An arginine on a helix of the target, a transcriptional regulator from Comamonadaceae, is the most distinctive residue of this site: in the starting antibody Fv, two acidic side chains pair with it. Beside it lie small helical residues and a largely nonpolar strand surface.

Target sequence: MPMELLRELVRRPLPCTLTSEADIDRLRVLRAAGYIVAMLPRPGSGSELGRVLAITAQGRELLAQLQENASA

Starting design: VH: QVQLLESGGKLVKPGGSLRLSCAASGFTISEYRMIWIRQAPGKGLEWISYISAFTDRAIYADSLMGRFTISRDNAKNSLYLQMNSLRTEDTAVYYCARYGDMPLSPDWYAEAIAHWGQGTLVTVSS VL: DIVMTQSPLSLPVTPGEPASISCRSSQSLLISEGYSLLEWYLQKPGQSPQLLIYLVSYRASGVPDRFSGSGSGTDFTLKISRVEAEDAGVYYCMQLGKVPYTFGGGTKVEIK

Predicted starting complex, target first:
């Protein structure tokens, strides 16, 4: 599920803003894994906004590997 | 209160091995990217490696490939650096650091390396 | 690897005067429109490094507003508007945009 969001982010102009609680949770996982750069609200804060600044080289490499495996 | 305490630094002969520990308190170590950085005496800072949050994926500086292994033990809330085939140029203070949330605005926070341990000295000498 | 070059290597400063430290990267640090992963640290004598600035220009919590960061692409600057005695130490820039993460060589700020 976080990988589906990473694929979607590749197609969007960055920076971008996401406001869904589920998307923010996915962004936390992606950022903690080192696949994106993002500004995110603290869990339990009053903020509901997440801003994705970039996809990292590690994130792009993972997406390329997943596309390669799927094509093969 | 976030604290990081490195330990295990000592005098080791070239070719030897050593494991450094970093005890974390005030946060859950598995939720943050954790980093090792070293500083040779009288020299600048050098990034060594990080381990990803949740997934234990590790990335290393190219110059250290194959000799060092980063890991963590979530039950002990601790980070480790296993160093093998040590060389005199590995002599340094080794710092443990957390790459994670920085509460820098009311609405958002970003990741930065804001929390560092005090360091532990490794001396590699005959 | 991205090489980070700092200048000057040593910077003696009279208290109350401004200071400026340059950091230049061998490749662009832009990660998206208007953003670069560049941090500044101060290492006071006998201490661990402490974060001053992240994302080029954002001050870390507790850092006085006399510290400011600026720059884009490959050229970055840390400025101290009025140097105080407690600002003495070695300043490092660091890029986190591409592994391996790399530091500048450091700038030693000395109070005259």
């Amino acid at each position: 599920m976080p990988m589906e969001l990473l694929r979607e982010l590749v197609r969007r102009p960055l920076p971008c803003t996401l406001t869904s609680e589920a998307d923010i949770d996915r962004l936390r996982v992606l950022r903690a894994a080192g696949y994106i750069v993002a500004m995110l609200p603290r869990p339990g804060s009053g903020s509901e906004l997440g801003r994705v600044l970039a996809i990292t080289a590690q994130g792009r490499e993972l997406l390329a590997q997943l596309q390669e495996n799927a094509s093969a | 209160q976030v604290q990081l305490l490195e330990s295990g630094g000592k005098l080791v002969k070239p070719g030897g091995s050593l494991r450094l520990s970093c005890a974390a308190s005030g946060f859950t170590i598995s939720e943050y990217r954790m980093i090792w950085i070293r500083q040779a005496p009288g020299k600048g800072l050098e990034w060594i490696s990080y381990i990803s949050a949740f997934t234990d994926r590790a990335i290393y500086a190219d110059s250290l490939m194959g000799r060092f292994t980063i890991s963590r033990d979530n039950a002990k809330n601790s980070l480790y650096l296993q160093m093998n085939s040590l060389r005199t140029e590995d002599t340094a203070v080794y710092y443990c650091a957390r790459y994670g949330d920085m509460p820098l605005s009311p609405d958002w926070y970003a990741e930065a390396i804001a929390h560092w341990g005090q360091g532990t000295l490794v001396t590699v000498s005959s | 690897d991205i090489v980070m070059t700092q200048s000057p290597l040593s910077l003696p400063v009279t208290p109350g005067e401004p200071a400026s430290i340059s950091c230049r990267s061998s490749q662009s640090l832009l990660i998206s429109e208007g953003y670069s992963l560049l941090e500044w640290y101060l290492q006071k004598p006998g201490q661990s490094p402490q974060l001053l600035i992240y994302l080029v220009s954002y001050r870390a919590s507790g850092v006085p507003d006399r510290f400011s960061g600026s720059g884009s692409g490959t050229d970055f600057t840390l400025k101290i508007s009025r140097v105080e005695a407690e600002d003495a130490g070695v300043y490092y820039c660091m890029q986190l945009g591409k592994v391996p993460y790399t530091f500048g060589g450091g700038t030693k700020v000395e109070i005259k």

All structures are computed, and each change in binding reflects a prediction model's assessment of the interface rather than a measurement. Heavy- and light-chain residues carry the prefixes H: and L:, target residues carry none, and numbering is sequential along each chain.

## Candidate 1

The H:Glu111 to Ile and L:Tyr35 to Asn substitutions together compromise predicted affinity for the target. Beforehand, H:Glu111 in CDR-H3 forms a salt bridge with Arg31, and L:Tyr35 in CDR-L1 rests against Pro15, Met39 and Leu53. The variant cannot be placed reliably. Isoleucine cannot pair with a charge, which may explain the loss, but neither substitution is tested alone.

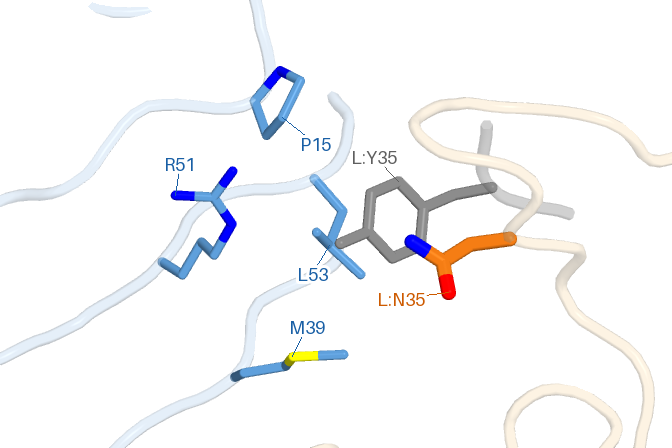
L:Tyr35 to Asn near Pro15, Met39 and Leu53, with the old side chain gray, the new one orange and target residues blue. The close-ups each come from a single predicted structure, whose polar contacts are dashed; the text follows the consensus of the predictions, so the two can differ.

## Candidate 2

With L:Tyr35 to Leu, predicted binding holds. Leucine gives up the ring's broad packing and only grazes Leu53, while L:Glu33 gains contact with Pro15 and a salt bridge to Arg51. These gains may offset the loss. The starting design is retained.

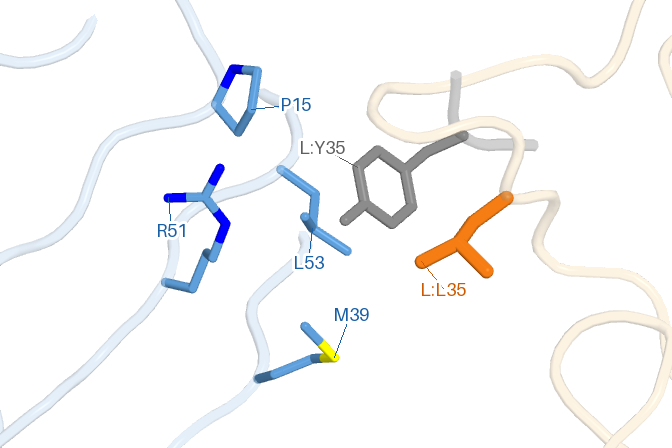
L:Tyr35 to Leu beside Pro15, Met39, Arg51 and Leu53.

## Candidate 3

H:Ala110 to Ser with H:Glu111 to Val produces looser modelled binding than the best design so far. The alanine lies at the edge of contact with Arg31, Ala38 and Met39, and the variant has no dependable pose. As in candidate 1, a nonpolar residue replaces the glutamate paired with Arg31, suggesting that this salt bridge matters.

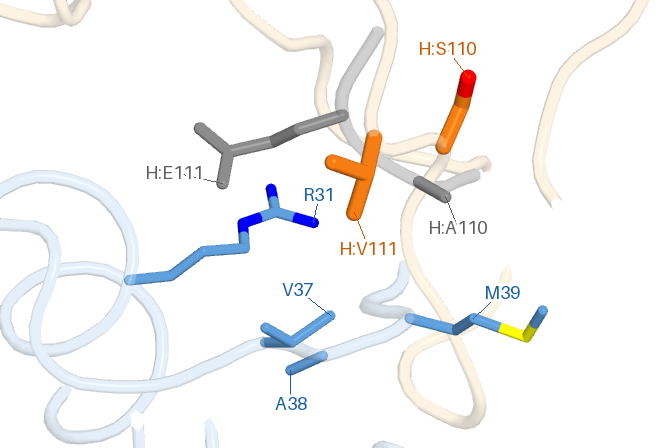
H:Ala110 to Ser and H:Glu111 to Val, laid onto the earlier pose near Arg31, Val37, Ala38 and Met39.

## Candidate 4

The predicted effect of H:Ser52 to Tyr with L:Ser32 to Ala is a reduction in binding. Both serines form hydrogen bonds to the target backbone, H:Ser52 in CDR-H2 at Ala33 and L:Ser32 at Leu53. The new contacts are uncertain. Tyrosine may be too large for a position so close to the helix, although its effect cannot be separated from the alanine's.

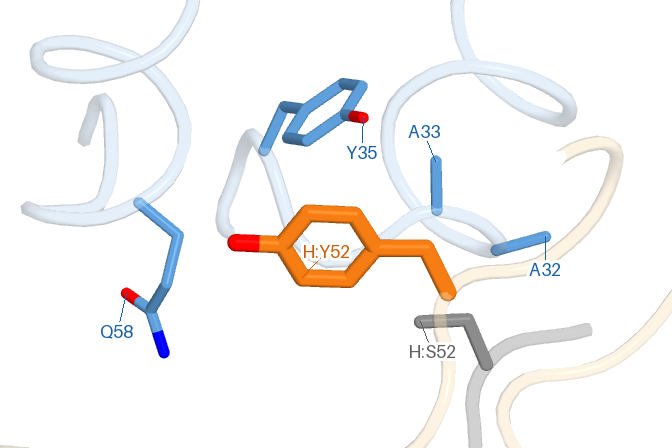
H:Ser52 to Tyr near Ala32, Ala33, Tyr35 and Gln58 of the target.

## Candidate 5

According to the prediction, the variant combining L:Tyr35 to Arg, L:Leu37 to Ile, L:Tyr58 to Trp and L:Val99 to Ile binds about as well as the best design so far. L:Arg35 keeps only the packing against Met39, and L:Ile37 still meets Val37. L:Trp58 loses a marginal contact with Met39, whereas L:Ile99 sits more fully against Gln58. Packing added elsewhere, at Ala32, Ser47 and Leu53, may help balance the losses. None of these substitutions is carried forward.

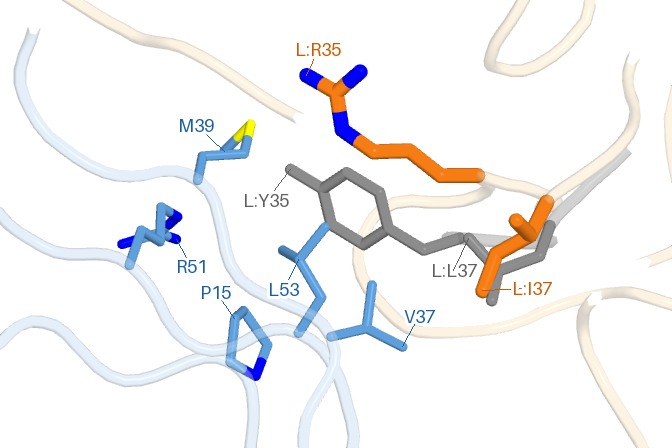
L:Tyr35 to Arg and L:Leu37 to Ile beside Pro15, Val37, Met39 and Leu53.

## Candidate 6

The L:Ile31 to Lys substitution weakens computed affinity. Isoleucine lies against Val37 and Ala54 on the strand surface, and with lysine the complex is no longer well defined. The likely reason is the cost of placing a charge on a nonpolar patch.

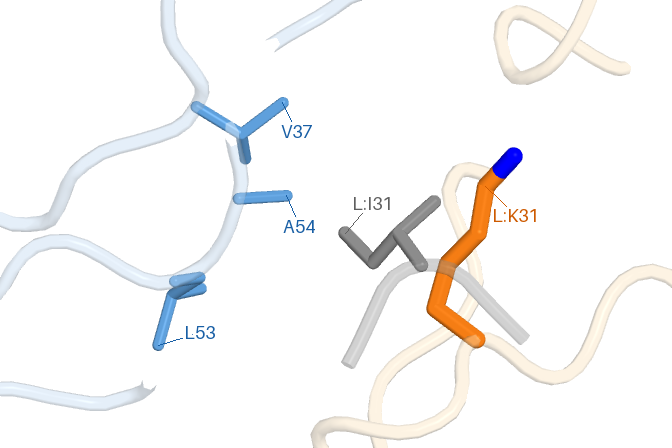
L:Ile31 to Lys beside Val37, Leu53 and Ala54.

## Candidate 7

With H:Arg33 to Trp, predicted binding worsens. This CDR-H1 arginine donates a hydrogen bond to the backbone of Arg31, and no trustworthy arrangement emerges for its replacement. A rigid indole probably fits against the helix less readily than a flexible arginine does.

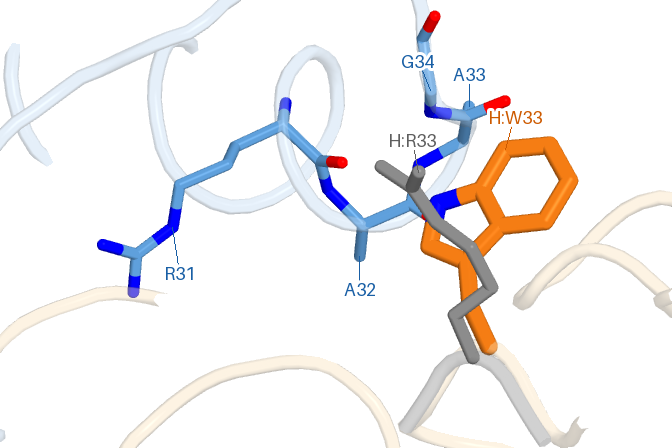
H:Arg33 to Trp, laid onto the earlier pose near Arg31, Ala32, Ala33 and Gly34.

## Candidate 8

Together, H:Phe54 to Ser, H:Trp108 to Arg, H:Tyr109 to Ile and H:Glu111 to Gln produce looser predicted binding. In the starting design, H:Phe54 covers Ala32, H:Trp108 lies across Met39, Leu49 and Arg51, and H:Tyr109 meets Arg42 while its backbone bonds to Arg31 and Leu40. The variant, whose placement is unresolved, lacks these rings and one charge facing Arg31, so no single cause can be assigned.

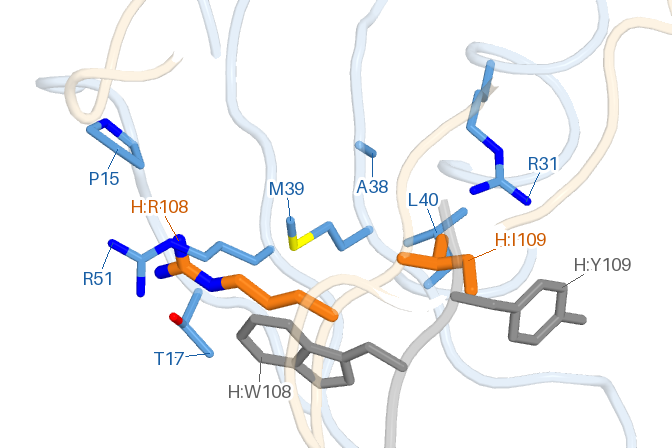
H:Trp108 to Arg and H:Tyr109 to Ile, laid onto the earlier pose near Arg31, Met39, Leu40 and Arg51.

## Candidate 9

The computed effect of H:Ala53 to Asp with L:Val99 to Ile is a reduction in binding. H:Ala53 nestles against Ala32, with a hydrogen bond between their backbones, while L:Val99 only brushes Gln58. The variant docks without confidence. Because L:Ile99 is tolerated in candidate 5, suspicion falls on the aspartate, which would bring charge and bulk into a close contact.

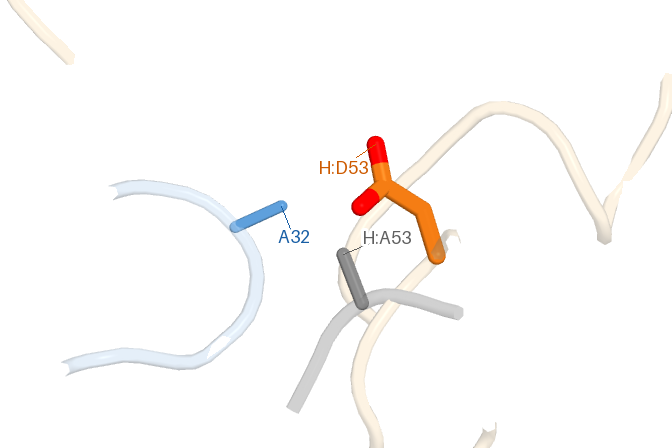
H:Ala53 to Asp beside Ala32.

## Candidate 10

According to the prediction, the variant with H:Asp107 to Asn and L:Ser32 to Asp binds worse than the best design so far, still the starting one. H:Asp107 originally skims Pro41, and L:Ser32 bonds to the Leu53 backbone. A carboxylate may be poorly suited to that backbone and its nonpolar surroundings, but the paired change and an unreliable pose leave this open.

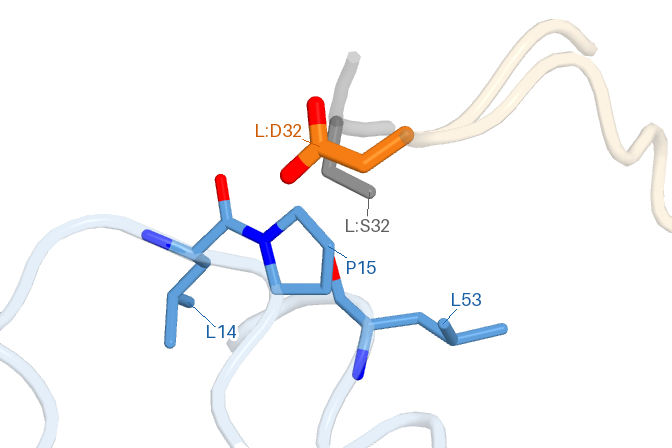
L:Ser32 to Asp near Leu14, Pro15 and Leu53.

## Candidate 11

The L:Ser32 to Gly substitution boosts predicted affinity. The hydrogen bond to Leu53 disappears, but neighbouring contacts rearrange: L:Ile31 exchanges Ala54 for Leu53, and L:Glu33 gains packing against Pro15 and a salt bridge with Arg51. Glycine may let CDR-L1 settle more favorably on the strands. Candidate 2 shows the same L:Glu33 contacts without a net gain, perhaps because it also sacrifices tyrosine packing. L:Gly32 is carried forward.

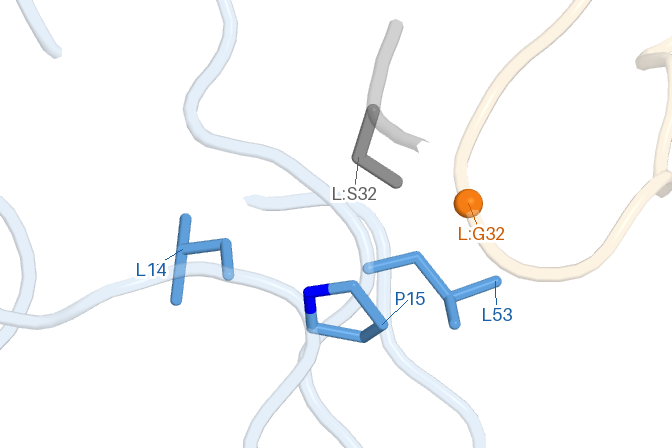
L:Ser32 to Gly near Leu14, Pro15 and Leu53.

## Candidate 12

With H:Tyr109 to Phe and L:Ile31 to Val, predicted binding improves greatly. Phenylalanine preserves the backbone hydrogen bonds to Arg31 and Leu40 and the packing against Arg42, so these do not need the tyrosine hydroxyl. Valine makes only light contact with Leu53 and Ala54, where isoleucine rests against Leu53. These contacts do not explain so large a gain. Both substitutions are kept.

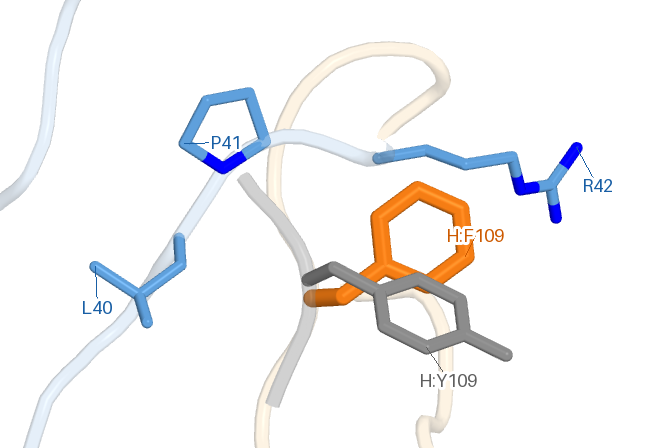
H:Tyr109 to Phe beside Leu40, Pro41 and Arg42.

## Candidate 13

H:Ser52 to Arg, H:Asp101 to Asn, L:Gly32 to Ser and L:Leu55 to Ile together produce far looser modelled binding than the best design so far. The set puts a long side chain where serine bonds to Ala33, removes the charge that H:Asp101 offers Arg31, reverses the glycine substitution and alters a faint contact with Met39. No convincing complex results, and several of these changes could contribute.

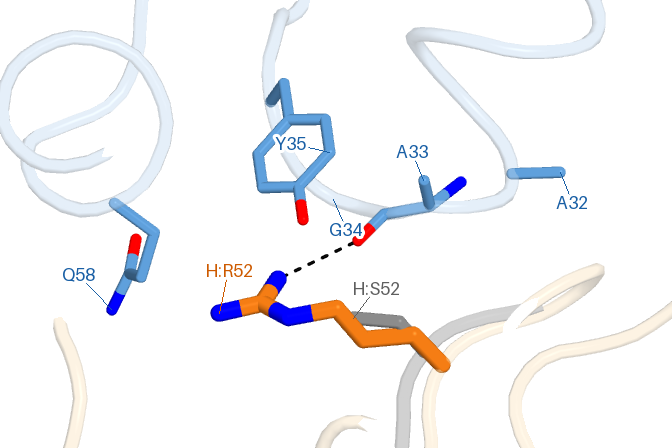
H:Ser52 to Arg near Ala32, Ala33, Gly34, Tyr35 and Gln58 of the target.

## Candidate 14

The predicted effect of H:Phe109 to Glu, H:Ala110 to Phe, L:Tyr35 to Asn and L:Val99 to Pro is an improvement in binding. H:Glu109 keeps the backbone hydrogen bonds and the Arg42 contact while adding salt bridges to Arg28 and Arg31. H:Phe110 spreads over Val37, Ala38 and Met39, where alanine hardly reaches the target. L:Asn35 retains Leu53 but loses Met39, and L:Pro99, like valine, only brushes Gln58.

Elsewhere, H:Tyr50 bonds to Gln58, and H:Pro103 and the H:Ser105 backbone engage Arg42. Added charge pairing and nonpolar coverage plausibly drive the gain, though no substitution is isolated. The presence of L:Asn35 here also points toward the loss of H:Glu111 as the problem in candidate 1. All four substitutions are carried forward.

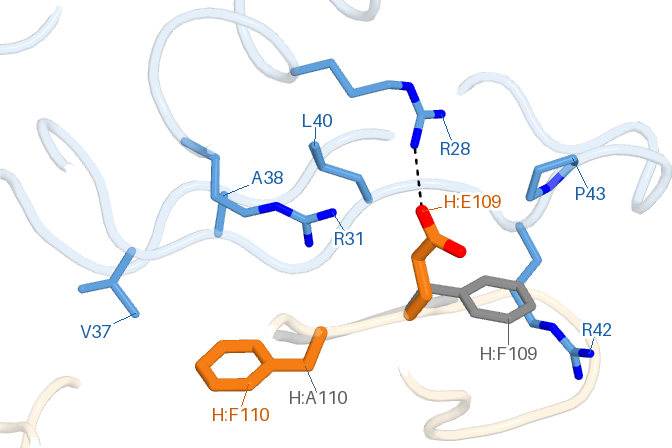
H:Phe109 to Glu and H:Ala110 to Phe among Arg28, Arg31, Val37, Ala38, Leu40 and Arg42.

## Candidate 15

According to the prediction, the variant with H:Ser105 to Gln and L:Leu37 to Tyr binds far worse than the best design so far. H:Gln105 loses the backbone hydrogen bond to Arg42 and finds no stable partner. L:Tyr37 leaves Val37, bonding instead to the Ile55 backbone and lying against Arg60. The antibody shifts, and H:Arg33 loses its packing against Ala32 and Ala33, as does H:Arg57 against Leu62. The larger tyrosine may force this movement, although the glutamine could contribute. Neither is kept.

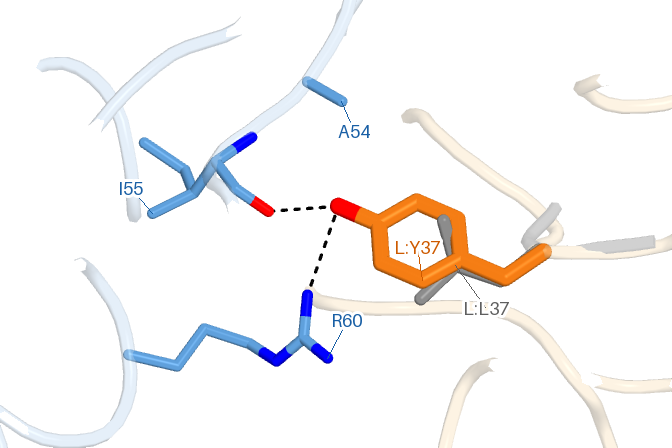
L:Leu37 to Tyr near Ala54, Ile55 and Arg60, with the old binder laid onto the new pose.

## What the predictions favor

Candidate 14 is the best design overall, with a confidently modelled interface and far better predicted binding than the start. It carries H:Tyr109 to Glu, H:Ala110 to Phe, L:Ile31 to Val, L:Ser32 to Gly, L:Tyr35 to Asn and L:Val99 to Pro.

Final design: VH: QVQLLESGGKLVKPGGSLRLSCAASGFTISEYRMIWIRQAPGKGLEWISYISAFTDRAIYADSLMGRFTISRDNAKNSLYLQMNSLRTEDTAVYYCARYGDMPLSPDWEFEAIAHWGQGTLVTVSS VL: DIVMTQSPLSLPVTPGEPASISCRSSQSLLVGEGNSLLEWYLQKPGQSPQLLIYLVSYRASGVPDRFSGSGSGTDFTLKISRVEAEDAGVYYCMQLGKPPYTFGGGTKVEIK

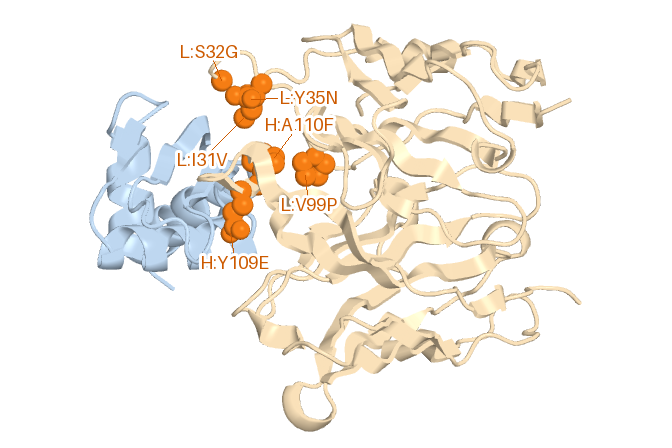
The final complex, with the target pale blue, the binder pale orange and side chains that differ from the start as orange spheres.

The predictions favor a CDR-H3 that surrounds Arg31 with acidic side chains at H:101, H:109 and H:111, with H:109 also reaching Arg28. Aromatic residues at H:108 and H:110 cover the strand surface around Met39, while the loop's backbone bonds to Leu40 and Arg42. Against Ala32 and Ala33, small residues are preferred at H:52 and H:53, with arginine retained at H:33. In CDR-L1, the favored combination is an aliphatic side chain at L:31 and L:37, glycine at L:32 and glutamate at L:33 facing Arg51, whereas L:35 accepts varied chemistry.

Lysine at L:31 and tryptophan at H:33 each lower predicted binding on their own. Evidence from combined substitutions also argues against removing the acids around Arg31, adding bulk or charge at H:52 and H:53, or placing a large ring at L:37.